# Fitting a helical minibinder to CoA pyrophosphatase

The surface to be covered on this alphaproteobacterial CoA pyrophosphatase is a largely hydrophobic stretch of strands, flanked by helices and loops and dotted with acidic side chains. A 72-residue minibinder lies across it with three helices.

Target sequence: MKDKSDFTHKLPLKASAVLVPIVERGDQLSVMLTKRSSLLKSHSGQVSFPGGRCDDDDLHAMATALREAKEEINLPQSHVEVIGAMEDYETVTGYSVSPVVGFVNPNFNLILQQSEVEDVFEVPLDFILNEKNHTIESIHWRGKKRYYYVFPHEQYKIWGATAAMLVRFARLVNEYEQCAA

Starting binder: MAGMSPEEEEEHARRYEAKVREYYRNNPEDIRFLLSSFERIRARAAAGGLSPLAARIVDAVGSLYYRLLRAR

Modelled complex:
């Protein structure tokens, strides 16, 4: 039934956290995402949430997510209302990611840490929640055909772990919306 | 390949709850932070300060955590 992931992660996973930043603009909600700098060694140029590895000084995953968001895009902690965290996501690269969900007040001075973040953009939450946009692509990698989620966003392709976490988020929210299709 | 069966979803939720319960037993600082934050956002919801979609997000995300915290 499952579990190729257990076999892949026998070594201790590296702890990390991301902020799933739900930006509030009146009644309009969006998800804020970053485009990783082309200068980074891993996942260069990929779309990701603000976030990173846990520091020794971080008291919890929420602290990591908020510290990284402040460092990467200058988002002050006072502008984030943490709602909770979603289930940890284990990456194929050996990370355990805690997705911390928070509402963001957009009235702050966005300043990018250029060595880590090339761009910041917002995606309408309705686009994320619409399961028709949860498309699946495949790639042959190291002798195996692998499947992954892709959101067909016009500006930047949203895929990989970021897309997987957004799909989990959308399912969680949509489950609470029990309405006729 | 996209969805889990209902049984797989239920098993997954059970394992997740057990992990969260064990984590909070060992990390009381994290519980204190989450409870404080959750109380603030719920107060805003009660005062009508959330759009309908924002309120659904709070319920969806918060209800999972609230249920787990009550079960501890």
């Amino acid at each position: 039934m499952k579990d190729k992931s257990d076999f892949t992660h026998k070594l201790p996973l590296k702890a990390s956290a991301v902020l799933v930043p739900i930006v509030e603009r009146g009644d309009q909600l969006s998800v804020m995402l970053t485009k990783r700098s082309s200068l980074l060694k891993s996942h260069s140029g990929q779309v990701s949430f603000p976030g990173g590895r846990c520091d020794d000084d971080d008291l919890h995953a929420m602290a990591t997510a908020l510290r990284e968001a402040k460092e990467e895009i200058n988002l002050p902690q006072s502008h984030v209302e943490v709602i909770g965290a979603m289930e940890d996501y284990e990456t194929v690269t050996g990370y355990s990611v805690s997705p911390v969900v928070g509402f963001v007040n957009p009235n702050f001075n966005l300043i990018l840490q250029q060595s880590e973040v090339e761009d910041v953009f917002e995606v309408p939450l309705d686009f994320i929640l619409n399961e028709k946009n949860h498309t699946i692509e495949s790639i042959h990698w190291r002798g195996k055909k692998r499947y992954y989620y892709v959101f067909p966003h016009e500006q930047y392709k949203i895929w990989g772990a970021t897309a997987a976490m957004l799909v989990r988020f959308a399912r969680l929210v949509n489950e609470y919306e029990q309405c006729a299709a | 390949m996209a969805g889990m069966s209902p049984e797989e979803e239920e098993e997954h939720a059970r394992r997740y709850e057990a992990k969260v319960r064990e984590y909070y037993r060992n990390n009381p600082e994290d519980i204190r932070f989450l409870l404080s934050s959750f109380e603030r956002i719920r107060a805003r919801a009660a005062a009508g300060g959330l759009s309908p979609l924002a309120a659904r997000i709070v319920d969806a995300v918060g209800s999972l955590y609230y249920r787990l915290l009550r079960a501890r």

All structures and binding outcomes here are computational estimates, and none has been measured. Each mutant is compared with the parent, the best design up to that point.

## 1. E17R+Y65F

Relative to the parent, is E17R+Y65F a tighter or a looser binder? Neither; predicted affinity is about the same, and the parent stays.

Binder position 17, in helix 1, makes no steady contact with either charge. In helix 3, Y65 rests against target A85 and hydrogen-bonds to its backbone. Phenylalanine, lacking the hydroxyl, keeps neither interaction, and the pose shifts. The contacts do not explain why these losses cost so little.

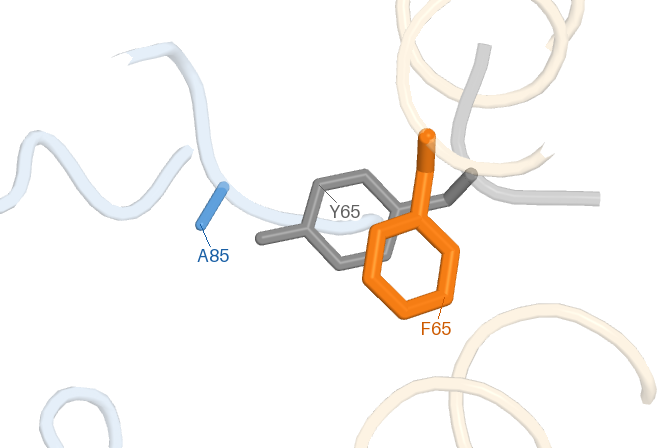
Y65F beside target A85, with the old side chain in gray, the new one in orange and the target residue in blue. Here and below, any dashes link polar atoms that lie close in one sampled model; a bond that most other predictions lack is treated as absent in the text.

## 2. R44H+V61F

Should we prioritize R44H+V61F when choosing binders to make? No; predicted binding falls, so we keep the parent.

Binder R44, in helix 2, forms salt bridges with target E24 and E81, while V61, in helix 3, nestles against target I83, G84 and V101. The mutant cannot be placed reliably. A shorter, mostly neutral histidine may lose the bridges, or phenylalanine may crowd the strands.

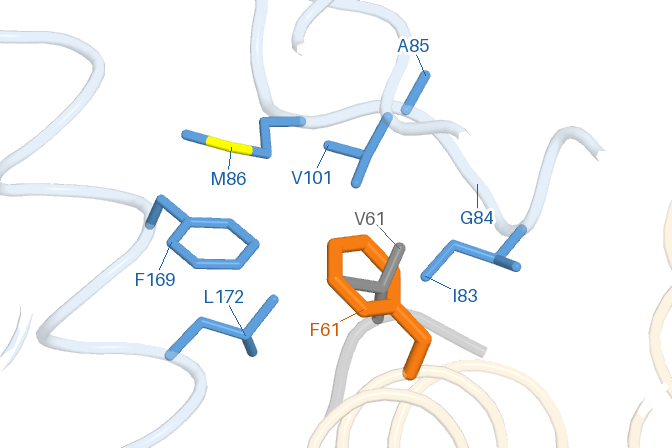
V61F among target I83, G84, V101 and their neighbors.

## 3. R40K

What does R40K do to affinity? Nothing meaningful, by prediction, and it is not carried forward.

This helix 2 substitution preserves the positive charge, and neither side chain engages the target steadily here. Binder Y23 gains a hydrogen bond to the backbone of target A61, without evident benefit.

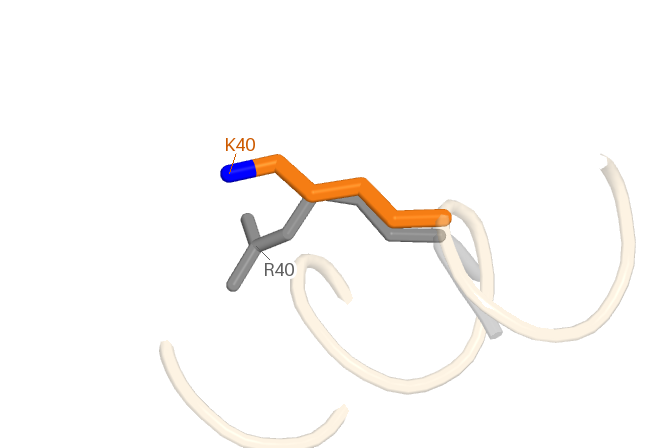
R40K, with no target residue near enough to draw.

## 4. V58I

Which better describes V58I, stronger than the parent or weaker? Neither; it is modelled to bind equivalently, and valine stays.

Binder V58, in helix 3, touches target F103, and the larger isoleucine also reaches target I83. Elsewhere, binder L34 gains target V82 while binder I41 loses target F103, so the packing may simply be redistributed.

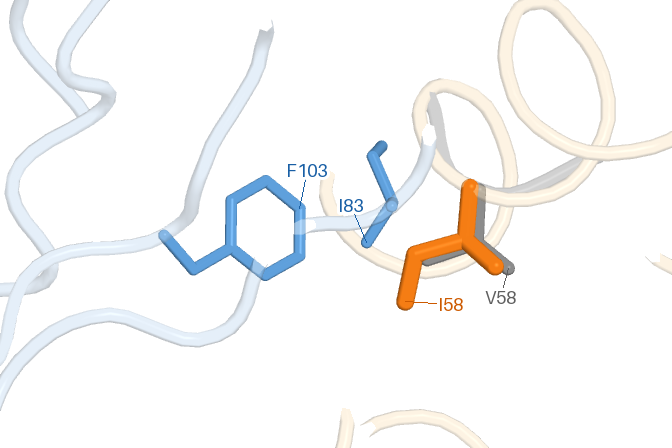
V58I beside target I83 and F103.

## 5. R15W+S63I

Does R15W+S63I bind more tightly or more loosely? Neither; computed affinity matches the parent, which we retain.

Binder position 15, in helix 1, has no lasting partner before or after. S63, in helix 3, only grazes target Y176, and isoleucine finds no steady contact. The added hydrophobic surface apparently goes unused.

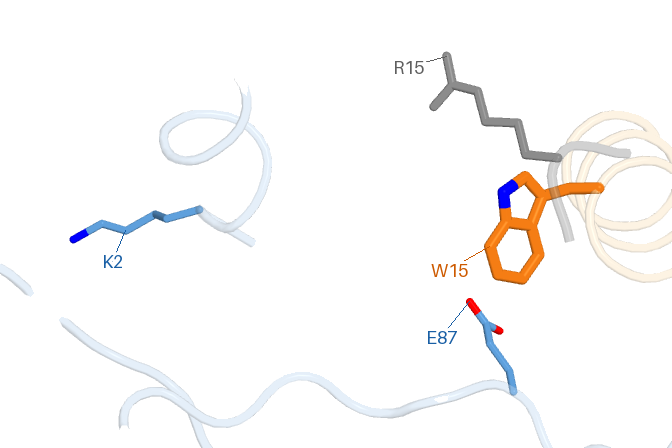
R15W with target K2 and E87.

## 6. E11R+A60L

Does E11R+A60L deserve priority? No; binding is expected to fall, and the parent stands.

Binder E11, in helix 1, has no steady contact, but A60, in helix 3, fits against target L172, V173 and Y176. Leucine may be too large for that close approach, though the mutant yields no trustworthy pose to check this against.

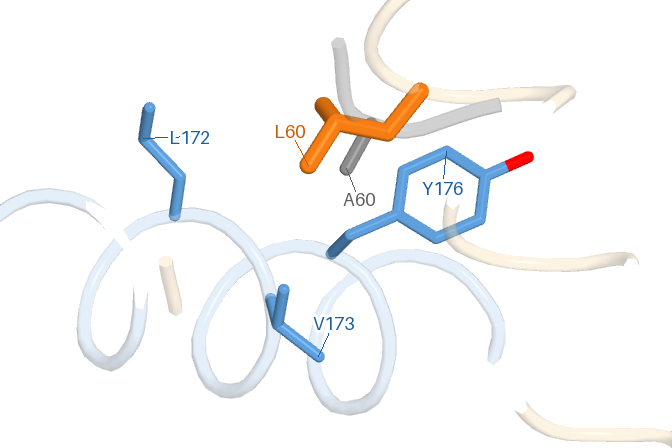
A60L facing target L172, V173 and Y176.

## 7. Y16W+Y65H

What does Y16W+Y65H do to affinity? It raises predicted affinity, and this mutant becomes the parent.

In helix 1, binder Y16 touches target E87, whereas the broader tryptophan covers both M86 and E87. Binder H65 keeps the backbone hydrogen bond and packing at target A85, which phenylalanine loses, and adds target G84. Both substitutions plausibly improve coverage of this segment, but neither is tested alone.

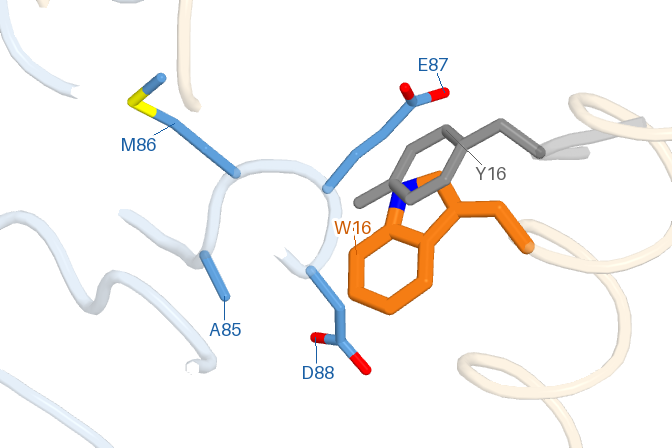
Y16W alongside target A85, M86, E87 and D88.

## 8. A2R+F33L

Is A2R+F33L better described as stronger or weaker? Stronger, by prediction, and both substitutions carry forward.

In the binder's opening loop, A2 has no steady partner. Arginine forms salt bridges with target E131 and E175, although it also lies against the like-charged target R171. In helix 2, L33 keeps phenylalanine's contacts with target L66 and V82 and adds M62. Binder H12 also gains a hydrogen bond to target E87. Charge pairing, a better hydrophobic fit or both could be responsible.

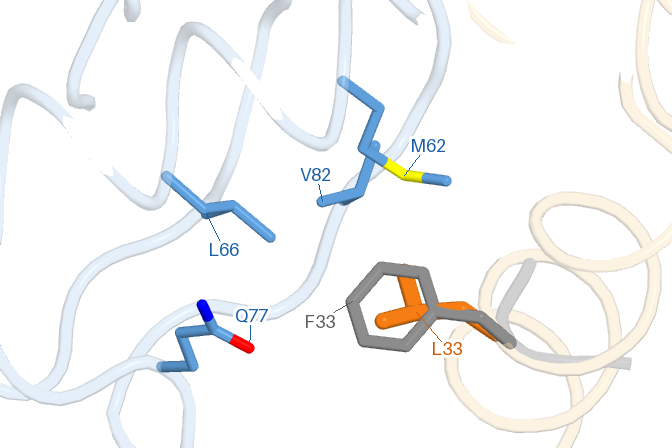
F33L among target M62, L66, Q77 and V82.

## 9. F38L+V61I

Against this parent, is F38L+V61I tighter or looser? Looser in the model, so it is set aside.

Binder position 38, in helix 2, touches target I83 either way. I61 keeps valine's partners and adds target F169, but binder A60 loses target L172 and binder S37 loses target E81. Extra bulk at 61 may push its neighbors away, as suspected for phenylalanine, though shrinking residue 38 could also matter.

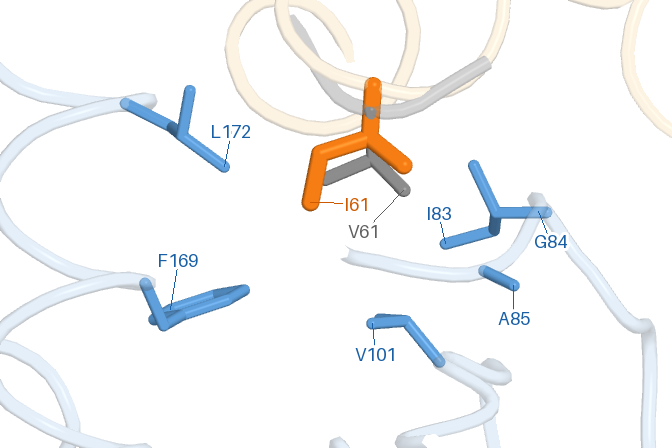
V61I with target residues including I83, G84, V101 and F169.

## 10. L33Y+R40K

Should L33Y+R40K move up our list? No; predicted binding drops, and the parent stays.

Binder Y33 hydrogen-bonds to the backbone of target V80 and still touches V82, but gives up leucine's packing with target M62 and L66. In this parent, binder R40 forms a salt bridge with target E81, which lysine scarcely reaches. The earlier neutral result for R40K therefore cannot clear it of blame.

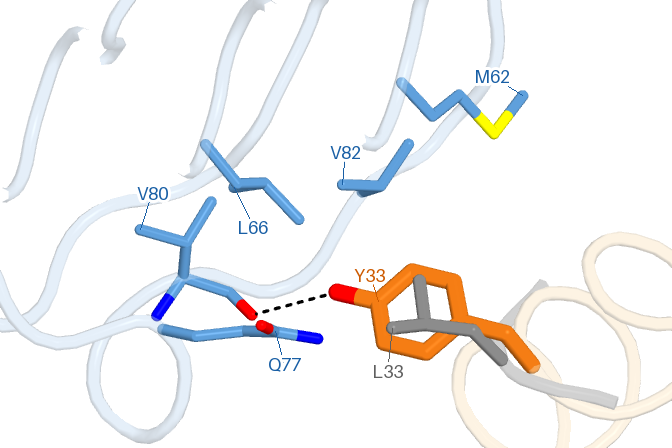
L33Y near target M62, L66, V80 and V82.

## 11. W16L+L33F

How does W16L+L33F affect affinity? It lowers computed affinity sharply, and neither substitution is kept.

Binder W16 spans target A85, M86 and E87 in the parent, and leucine holds none of them. Restoring phenylalanine at binder position 33 loses target M62. Weakening two separate patches may explain the large drop, despite new contacts between binder D30 and target H60.

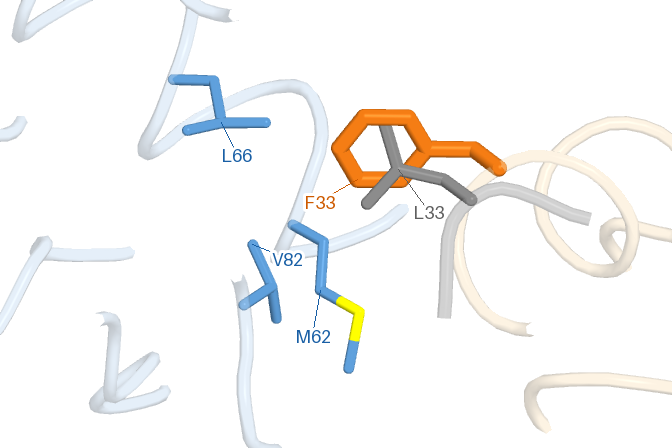
L33F beside target M62, L66 and V82.

## 12. R2Y+Y23L

Which is R2Y+Y23L, a stronger binder or a weaker one? A weaker one, by prediction, so the parent remains.

Uncharged tyrosine at binder position 2 forfeits the salt bridges to target E131 and E175 and merely brushes target Y149 and R171. In helix 1, Y23 leans on target A61, a contact leucine loses. Binder R44 also loses its bridge to target E81. Any of these losses could contribute.

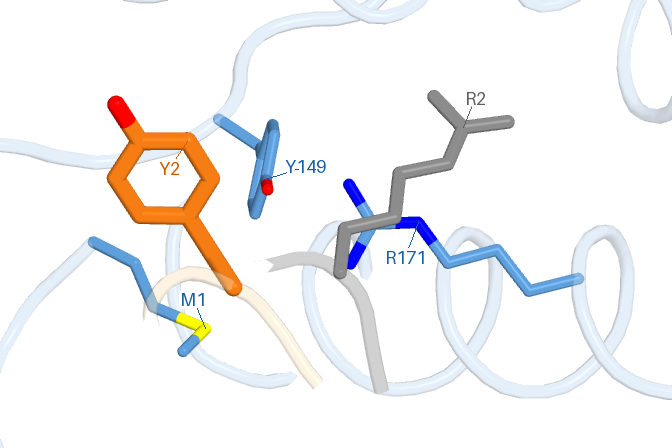
R2Y near target M1, Y149 and R171, with the old binder laid onto the new pose.

## 13. N26M+G62S

Is N26M+G62S tighter or looser than the parent? It is predicted to be looser, and is dropped.

Binder loop position 26 has no steady contact in either form, and position 62, in helix 3, only skims target I83 in both. These local contacts explain little. The cost may be indirect: binder H12 loses target E87 and binder W16 loses target M86, although binder L64 picks up both.

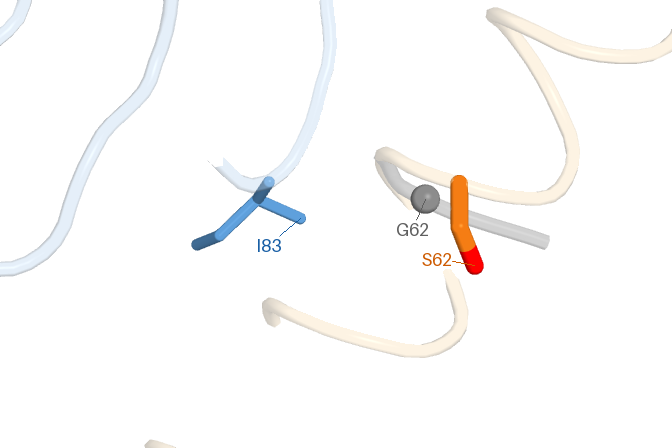
G62S next to target I83.

## 14. L34H

Should we prioritize L34H? No; predicted binding falls steeply, and leucine stays.

Binder L34, in helix 2, sits against target M62 and V82. Histidine loses V82 and hardly meets M62, and binder D30 also loses its contact with that methionine. This lone substitution isolates the position's importance, and a polar ring probably suits the hydrophobic patch poorly.

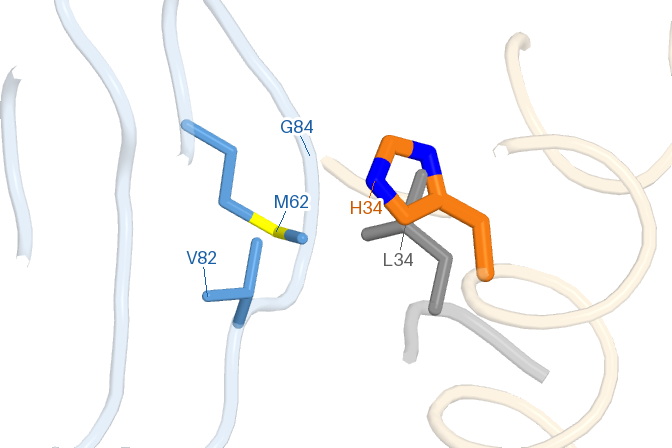
L34H with target M62, V82 and G84.

## 15. N27F

What does N27F do to affinity? It raises modelled affinity, and the mutant becomes the parent.

In the loop before helix 2, binder N27 only brushes target L59 and H60. Phenylalanine lies against both and against target D58, plausibly giving that loop a broad face to rest on. Binder E29 and D30 gain packing with target A63 and H60, respectively, while binder H12 loses target E87 and binder W16 loses target M86.

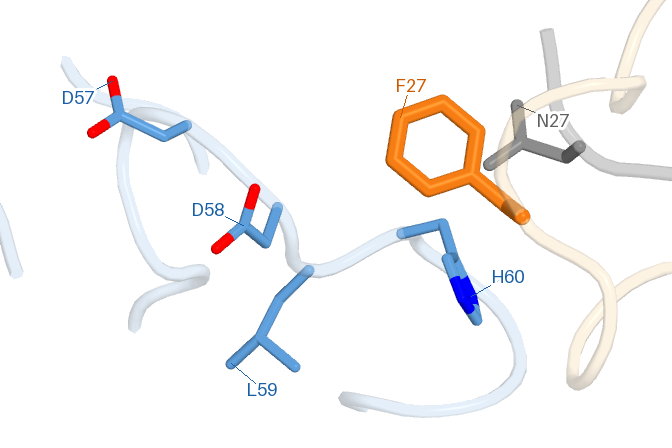
N27F alongside target D57, D58, L59 and H60.

## What does this target want?

The best design carries A2R+Y16W+N27F+F33L+Y65H. It is predicted to bind far better than the start, with a confidently modelled interface.

Final binder: MRGMSPEEEEEHARRWEAKVREYYRNFPEDIRLLLSSFERIRARAAAGGLSPLAARIVDAVGSLHYRLLRAR

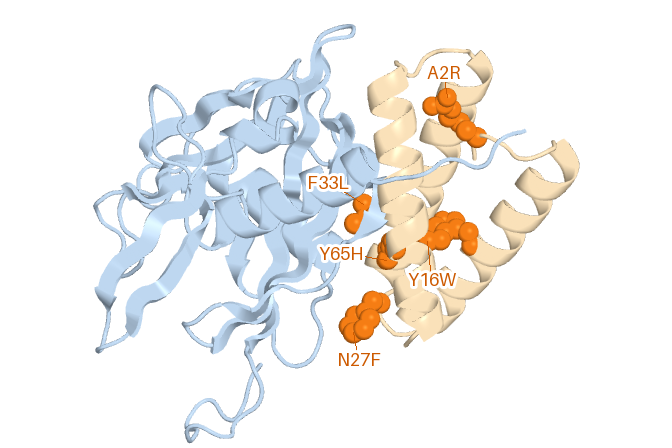
The final complex, with the target pale blue, the binder pale orange and side chains that differ from the start as orange spheres.

The predictions favor an interface carried by binder helices 2 and 3. Leucines at 33 and 34 cover the patch around target M62, while binder L53, I57, V58 and V61 supply aliphatic packing along helix 3. Binder R40 and R44 pair with target E81, and R44 also with target E24. Binder D30, S37 and H65 hydrogen-bond to the target's backbone.

At the edges, the models favor phenylalanine at binder position 27, against the target's D58–H60 loop. Binder W16 and R2 are less certain: each arrives in a favorable pair and is removed in an unfavorable one, yet neither is among the final model's interface contacts.

The predictions argue against histidine at binder position 34 and, from paired substitutions only, against aromatic rings at 33, extra bulk at 60 or 61, and giving up the arginines that face the target's glutamates.